Designing a minibinder against arsenate reductase

We start with a helical minibinder of 69 residues, which sits with its first helix and the following loop against an arsenate reductase from Gammaproteobacteria. All the structures and binding outcomes we will discuss are computational estimates, and none has been measured.

Here is the target: MSLRVHGIQSCDTCRKARKWLVDAGLEHQWIELRESRPSRADVERWLDAVGPDVLVNRRSTTWRSLPEADRPGVESPGVVDLLVQHPTLIKRPLFERDGEFRAGFGDAQRRWLLEG

And here is the starting binder: GLTEAELVDFVDDFAEYDWEAIDRMSRAEKLRVFREEARRLYRRAREAGFSEEQIRRMIAFLYRLIVGQ

Structure prediction before any mutation:
């Protein structure tokens, strides 16, 4: 099995994605970001794969709560530390398959998931 | 009991906003948005089994984010 889904179990978008995967017959491994916190290497790999504009969830309340001085530009080295410290800053669900990644759950992600 | 981080996590799962757009709202508009979102948060948190005290803390946090800026 090659599809992994990183997310937060209580998140509505994650719940919709998991139900859709089941209904589509797509087996997957669920990885709970609050329990299985990513390493720095994980976050760096994800940033390289999808880019900081996609991976960093600026709509989150966590982002809102950060002091302005602690909001580095999304391309700065400090963003890795922020994402490691605050899993809710990571765009979810994050799909991982055969070294490729997609973040979020919409038409583009569903098409990509069905191609595998 | 819930820590501040756990309250933030639950609210964060519930509420994703264009914060710059909210910042441009008048105080009256921010209060209207807050009241609507607080009702939705209350219902969601009750369904998830949170206590009244926990929900009040979540709602106070939401107020600071939307109105208290």
């Amino acid at each position: 099995m090659s599809l992994r889904v990183h997310g937060i179990q209580s998140c509505d978008t994650c719940r919709k994605a998991r139900k859709w995967l089941v209904d589509a017959g797509l087996e997957h491994q669920w990885i709970e970001l609050r329990e299985s916190r990513p390493s720095r290497a994980d976050v760096e790999r994800w940033l390289d794969a999808v880019g900081p504009d996609v991976l960093v969830n600026r709509r989150s309340t966590t982002w809102r709560s950060l002091p302005e001085a602690d909001r580095p530009g999304v391309e700065s080295p400090g963003v890795v530390d922020l994402l490691v410290q605050h899993p809710t800053l990571i765009k979810r669900p994050l799909f991982e398959r055969d070294g490729e990644f997609r973040a979020g759950f919409g038409d583009a992600q569903r098409r990509w998931l069905l191609e595998g | 009991g819930l820590t501040e981080a756990e309250l933030v996590d639950f609210v964060d799962d519930f509420a994703e906003y264009d914060w710059e757009a909210i910042d441009r709202m008048s105080r009256a508009e921010k209060l209207r948005v807050f009241r609507e979102e607080a009702r939705r948060l209350y219902r969601r948190a009750r369904e998830a089994g949170f206590s009244e005290e926990q929900i009040r803390r979540m709602i106070a946090f939401l107020y600071r984010l939307i109105v208290g800026q």

On the binder's first helix, D9 and D13 form salt bridges with target R34, while D12 hydrogen-bonds to target T61, T62 and T88. In the loop, E16 reaches target N57, R59 and R92, and Y17 pairs its backbone with that of target R59. Binder W19 lies over target R59, T61 and R64, and binder D23, L65 and Q69 gather around that same R64. Binder R44 pairs with the target's own D12. Every mutation is in the binder, and each design is compared with the best so far, which we call the baseline.

We begin with F14->I + F34->W, and the variant is predicted to associate with the target far more readily. Neither phenylalanine had a steady contact. Now I14 rests against target S10 and binder R44 bonds to the S10 backbone, while W34 stays off the target. The pair may help the binder settle against this loop, though we cannot divide the credit. Both mutations go into the baseline.

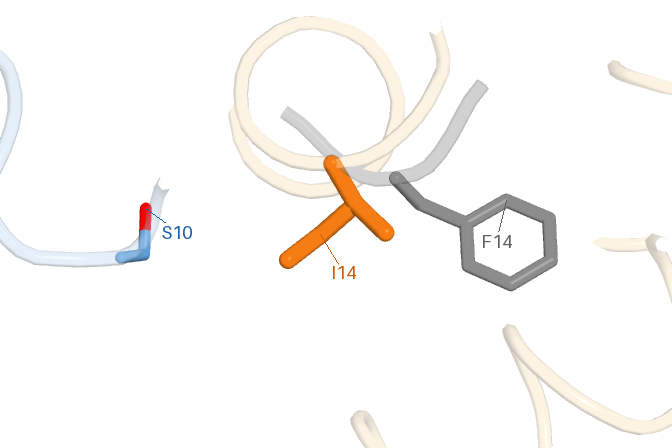
F14->I beside target S10, with the old side chain in gray, the new one in orange and the target in blue. Here and below, any dashes link polar atoms that lie close in one sampled model; some don't hold up in repeat predictions, and the text doesn't count them.

Next is D13->F + A15->L, which, according to the prediction, makes the binder much worse at holding the target. The aspartate had a hydrogen bond to target S10 and a salt bridge with R34. The ring touches both but can make neither bond, which plausibly explains the loss. Position 15 only grazes the target, before and after.

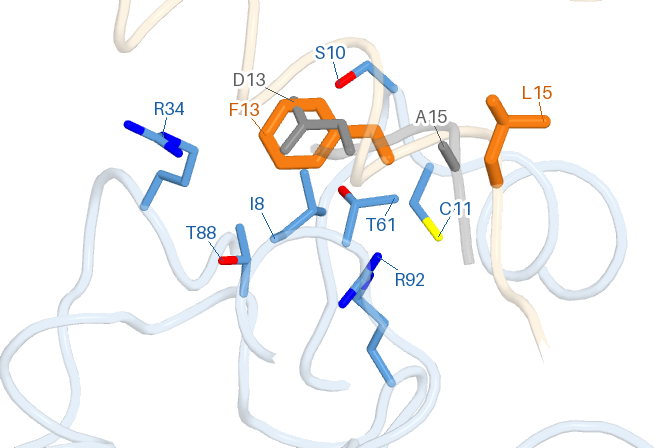
D13->F + A15->L among target I8, S10, C11, R34 and T61.

Introducing D23->E + R44->Y + L65->F + Q69->E is expected to lower binding sharply. E23 keeps the salt bridge to target R64, and E69 loses only a glancing contact. Y44 trades a salt bridge with target D12 for a hydrogen bond and lets go of S10, while F65 loses the backbone hydrogen bond to target R64. Either loss could matter.

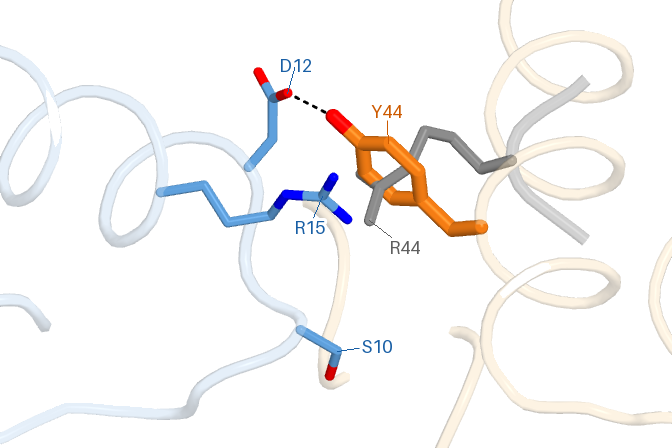
R44->Y near target S10, D12 and R15.

The D18->S + R40->L variant is predicted to bind about as well as the baseline. Position 18 brushes target R59 either way. L40 gives up a salt bridge to target D12, while binder D12 gains one with target R34. The R40 bridge therefore looks dispensable, and we keep the baseline.

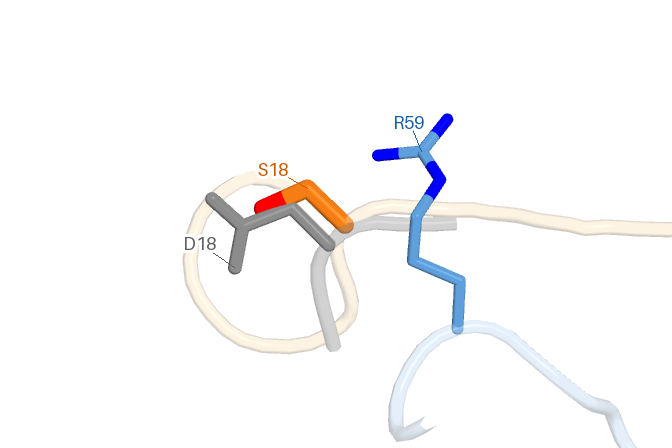
D18->S beside target R59.

The sequence containing D9->W + D18->S binds with much the same computed tightness. W9 loses the salt bridge to target R34 but still leans on it and bonds to it through the backbone. S18 remains peripheral. Binder D12 again picks up R34, perhaps compensating, and neither mutation is kept.

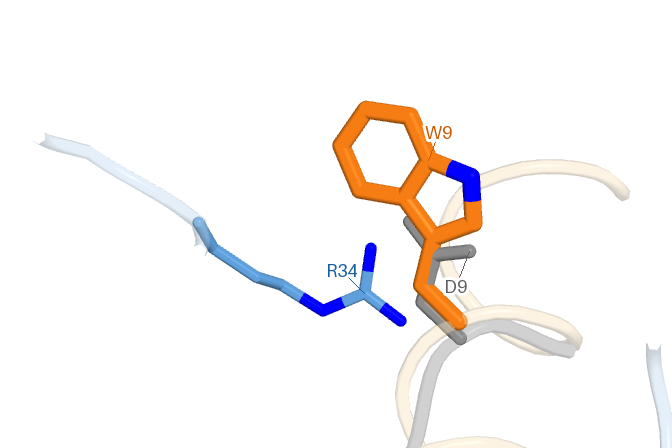
D9->W beside target R34.

E16->D + L65->P is predicted to make a far looser binder. The glutamate reached target N57, R59 and R92, whereas aspartate, one carbon shorter, holds none of them. Proline still touches target R64 but loses its hydrogen bond and the contact with T61, and it may distort the helix. Both reach and backbone shape could be at work.

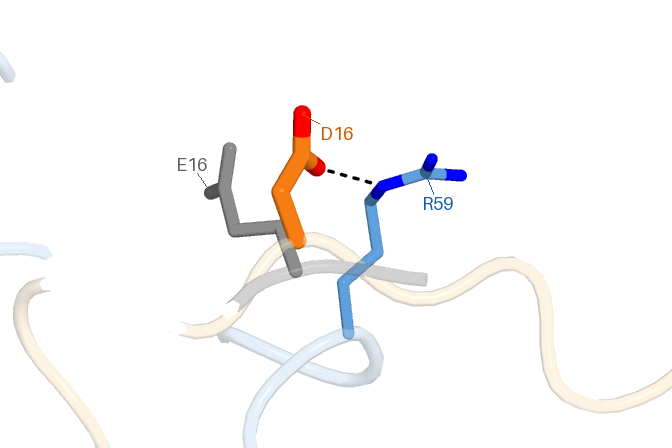
E16->D near target R59, with the old binder laid onto the new pose.

With D12->R + E16->L + D23->Q + L65->T, the modelled association is far weaker. The variant cannot be placed reliably on the target, so we have no new contacts to read. We can infer that removing acids which engaged the target's threonines and arginines is costly, particularly when one becomes a positive charge.

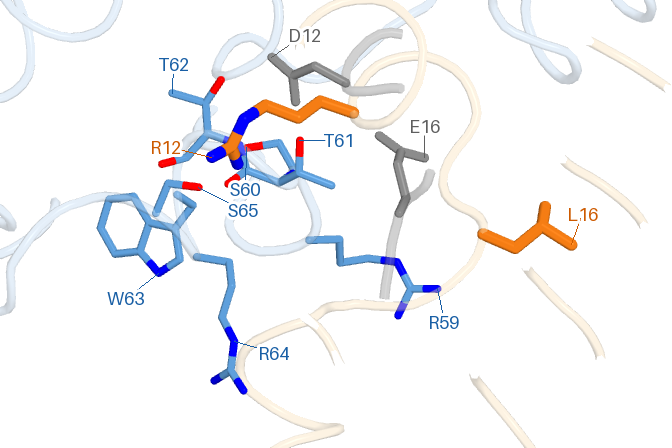
D12->R + E16->L laid onto the earlier design's pose, near target R59 through S65.

According to the prediction, D12->H + Y17->F + F61->N + L65->M leaves the binder much less able to hold the target. H12 retains some hydrogen bonding to target T61 and T62, but lacks the aspartate's charge and its bond to T88. F17 and M65 keep their backbone bonds, and N61 loses only faint contacts. Position 12 is a reasonable suspect, although it is not isolated here.

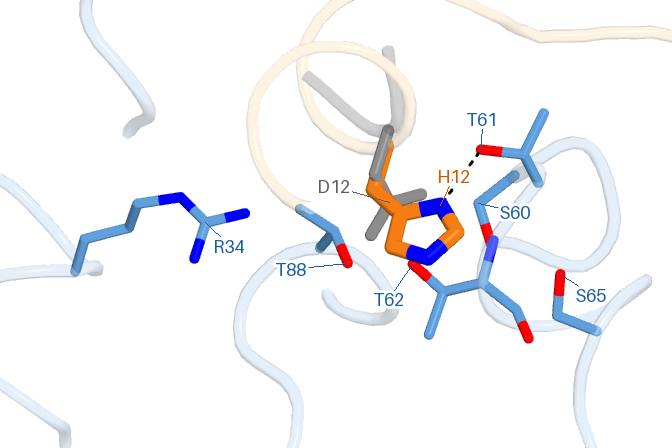
D12->H among target R34, S60, T61, T62, S65 and T88.

Introducing D12->K + L65->D brings a large predicted drop in binding. Aspartate at 12 accepted hydrogen bonds from the backbone and side chains of target T61 and T62. Lysine is a donor, and it merely skims that site. D65 keeps its backbone bond to target R64 but loses the leucine's close fit against T61 and R64.

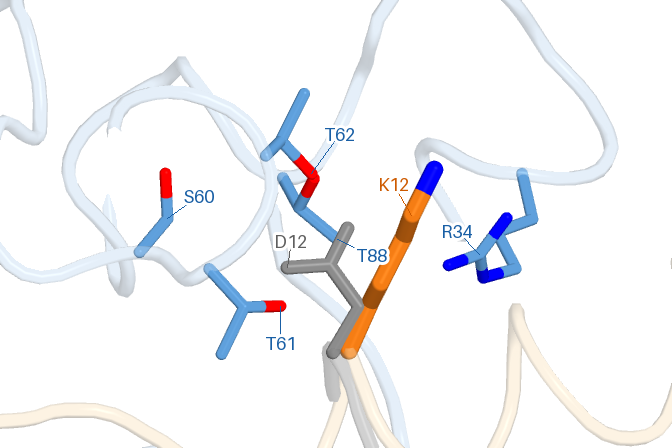
D12->K near target R34, S60, T61, T62 and T88.

The V8->I + D9->N + V11->L + R40->E variant is predicted to bind better than the baseline. V8 had no steady contact and V11 only grazed target T61. Now binder I8 lies against T61 and T62, and L11 against T61, so the larger side chains probably cover the threonines' methyl groups better. N9 replaces the salt bridge to target R34 with a hydrogen bond, and E40 gives up the bridge to target D12. No single mutation can claim the gain, and all four join the baseline.

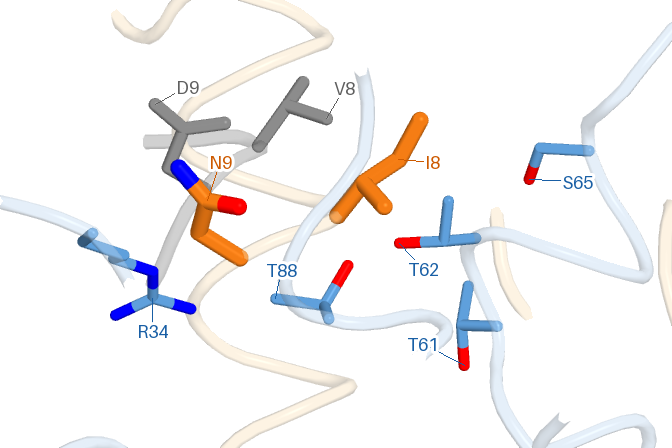
D9->N and V8->I near target R34, T61, T62, S65 and T88.

The sequence containing D13->V + E16->R binds far more loosely in the prediction. In the new baseline, D13 bonds to target S10 and R34, and E16 to target N57, R59 and K91. The variant has no dependable placement, but valine cannot make those side-chain bonds, and arginine would presumably be repelled by the positive charges around it.

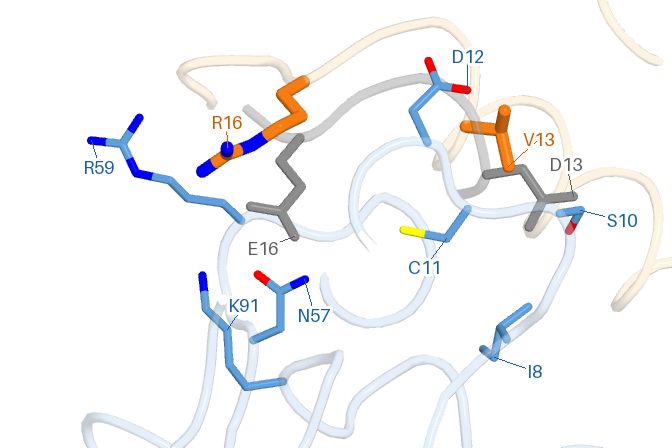
D13->V + E16->R with target S10, C11, N57, R59 and K91.

R57->Q + G68->L likely makes the binder neither tighter nor looser. Both positions are on the fourth helix, with no steady target contact before or after. The baseline stands.

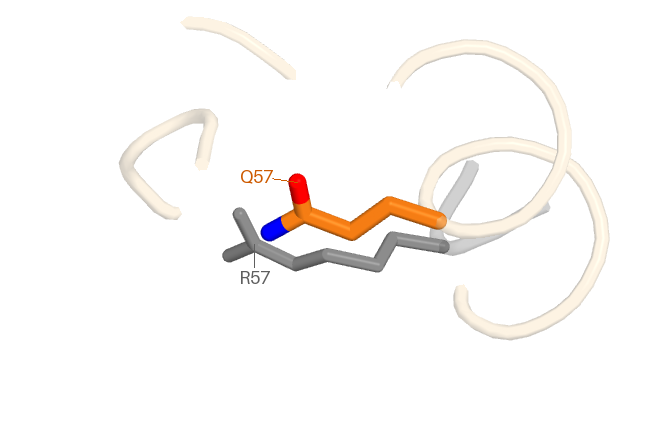
R57->Q, with no target residue close enough to be drawn.

The D13->F + I14->E + E16->H + Q69->M variant is modelled as associating far less readily. F13 touches target I8 and S10 but loses the polar bonds to S10 and R34. H16 only brushes the region where glutamate made salt bridges, and E14 and M69 hold nothing. Losing the two acids is the likeliest explanation.

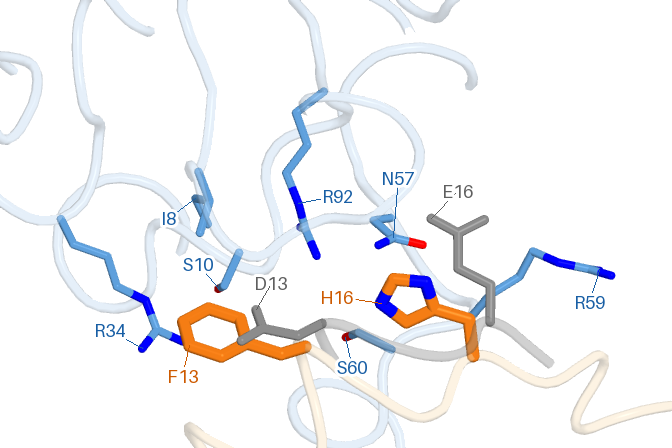
D13->F + E16->H near target I8, S10, R34, N57 and R59.

By the prediction, D18->T + R44->Q + F61->V + Q69->K greatly weakens the binder's hold. In this baseline D18 has a salt bridge with target R59, which threonine reduces to a hydrogen bond. Q44 loses the bridge to target D12, and V61 loses light contacts with target T61 and S65. K69 lies against target R64, bringing like charges together. Poorer charge matching may account for the result.

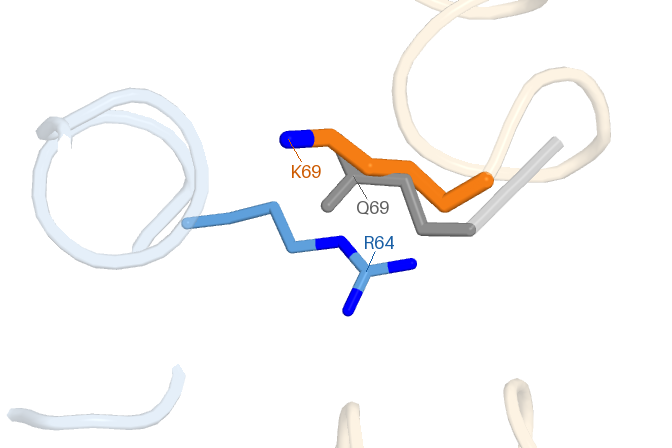
Q69->K beside target R64.

Introducing L31->E + Q54->E is expected to leave binding essentially intact. These positions, on the third and fourth helices, make no steady target contact in either form, so the added acids find no partner. We do not keep them.

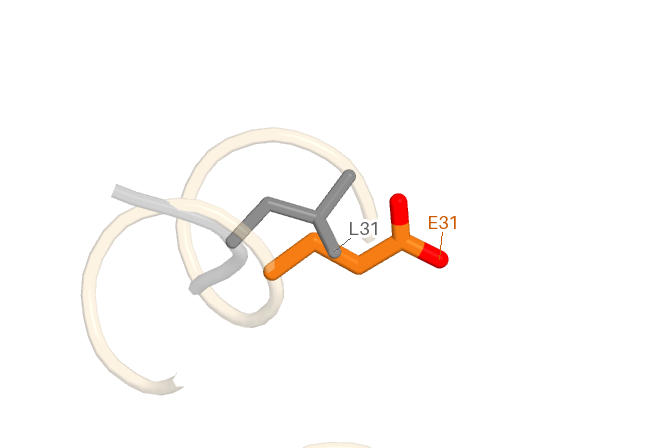
L31->E, with no target residue near enough to appear.

The L31->E + Y63->R variant is predicted to bind much like the baseline. Neither position engages the target before or after, which probably explains why both can take a charge. Again the baseline stays.

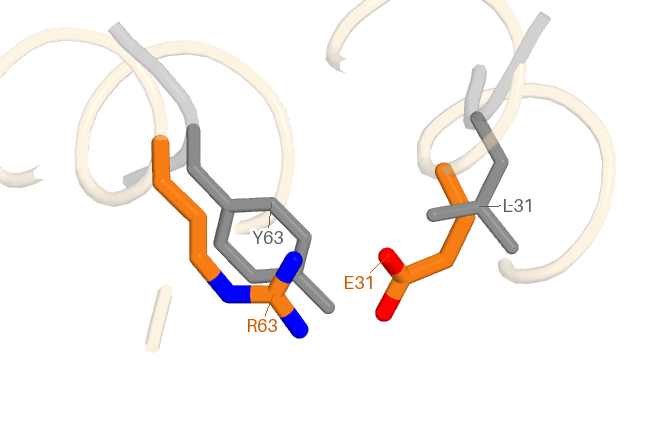
L31->E + Y63->R, with no target residue in drawing range.

The sequence containing D23->K + L65->I has far looser computed binding. K23 loses the salt bridge with target R64 and carries the same charge as that arginine. I65 keeps the backbone bond to R64 but no longer nestles against it. Both mutations reduce the grip on one target residue, which suggests that R64 is an important anchor.

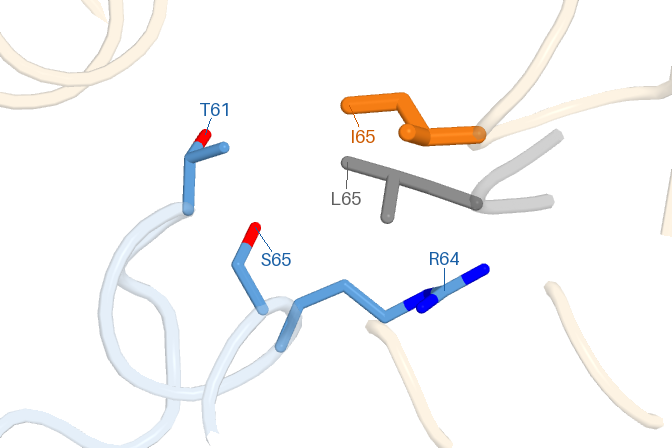
L65->I near target T61, R64 and S65.

E36->R + Y63->R likely leaves the binder about as tight as the baseline. Neither the old side chains nor the new arginines make steady contact with the target, and neither mutation is carried forward.

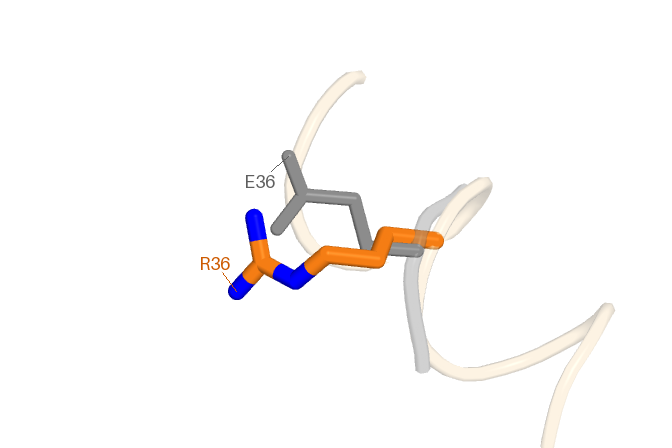
E36->R, with no target residue close enough to show.

The best design overall therefore carries V8->I + D9->N + V11->L + F14->I + F34->W + R40->E. It is predicted to bind far better than the starting design, and its modelled interface is confident.

Here is its sequence: GLTEAELINFLDDIAEYDWEAIDRMSRAEKLRVWREEARELYRRAREAGFSEEQIRRMIAFLYRLIVGQ

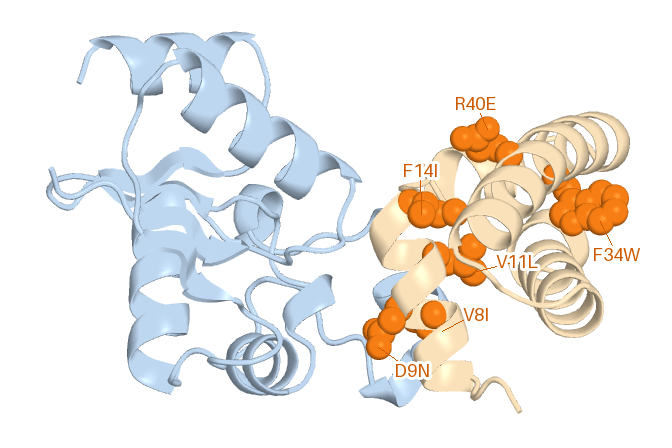
The final complex, with the target in pale blue, the binder in pale orange and the side chains that differ from the start as orange spheres.

So what does this target want? The predictions favor a binder that brings acids to its basic and hydroxyl-bearing surface. That means aspartate at binder position 12 for target T61 and T62, aspartate at 13 for S10 and R34, the full reach of glutamate at 16 for N57, R59 and K91, and an acid at 23 for R64. Binder D18 and R44 add charge pairs with target R59 and D12, though serine at 18 was tolerated in an earlier baseline.

Around these, the predictions favor hydrophobic cover, with binder I8 and L11 over the threonines and L65 against target R64, together with the I14 and W34 pair. Binder W19, never varied, lies over target R59 and R64, while position 17 contributes through its backbone. Position 9 accepts neutral side chains that stay in touch with target R34, position 40 can do without its arginine, and the changes tried at 31, 36, 54, 57, 63 and 68 make little difference.

The predictions argue against positive charges at binder positions 12, 16 and 23, hydrophobic replacements at 13, shortening E16, and replacing R44 or L65. Each of those came with other mutations, so take them as patterns across designs, with the individual costs still unknown.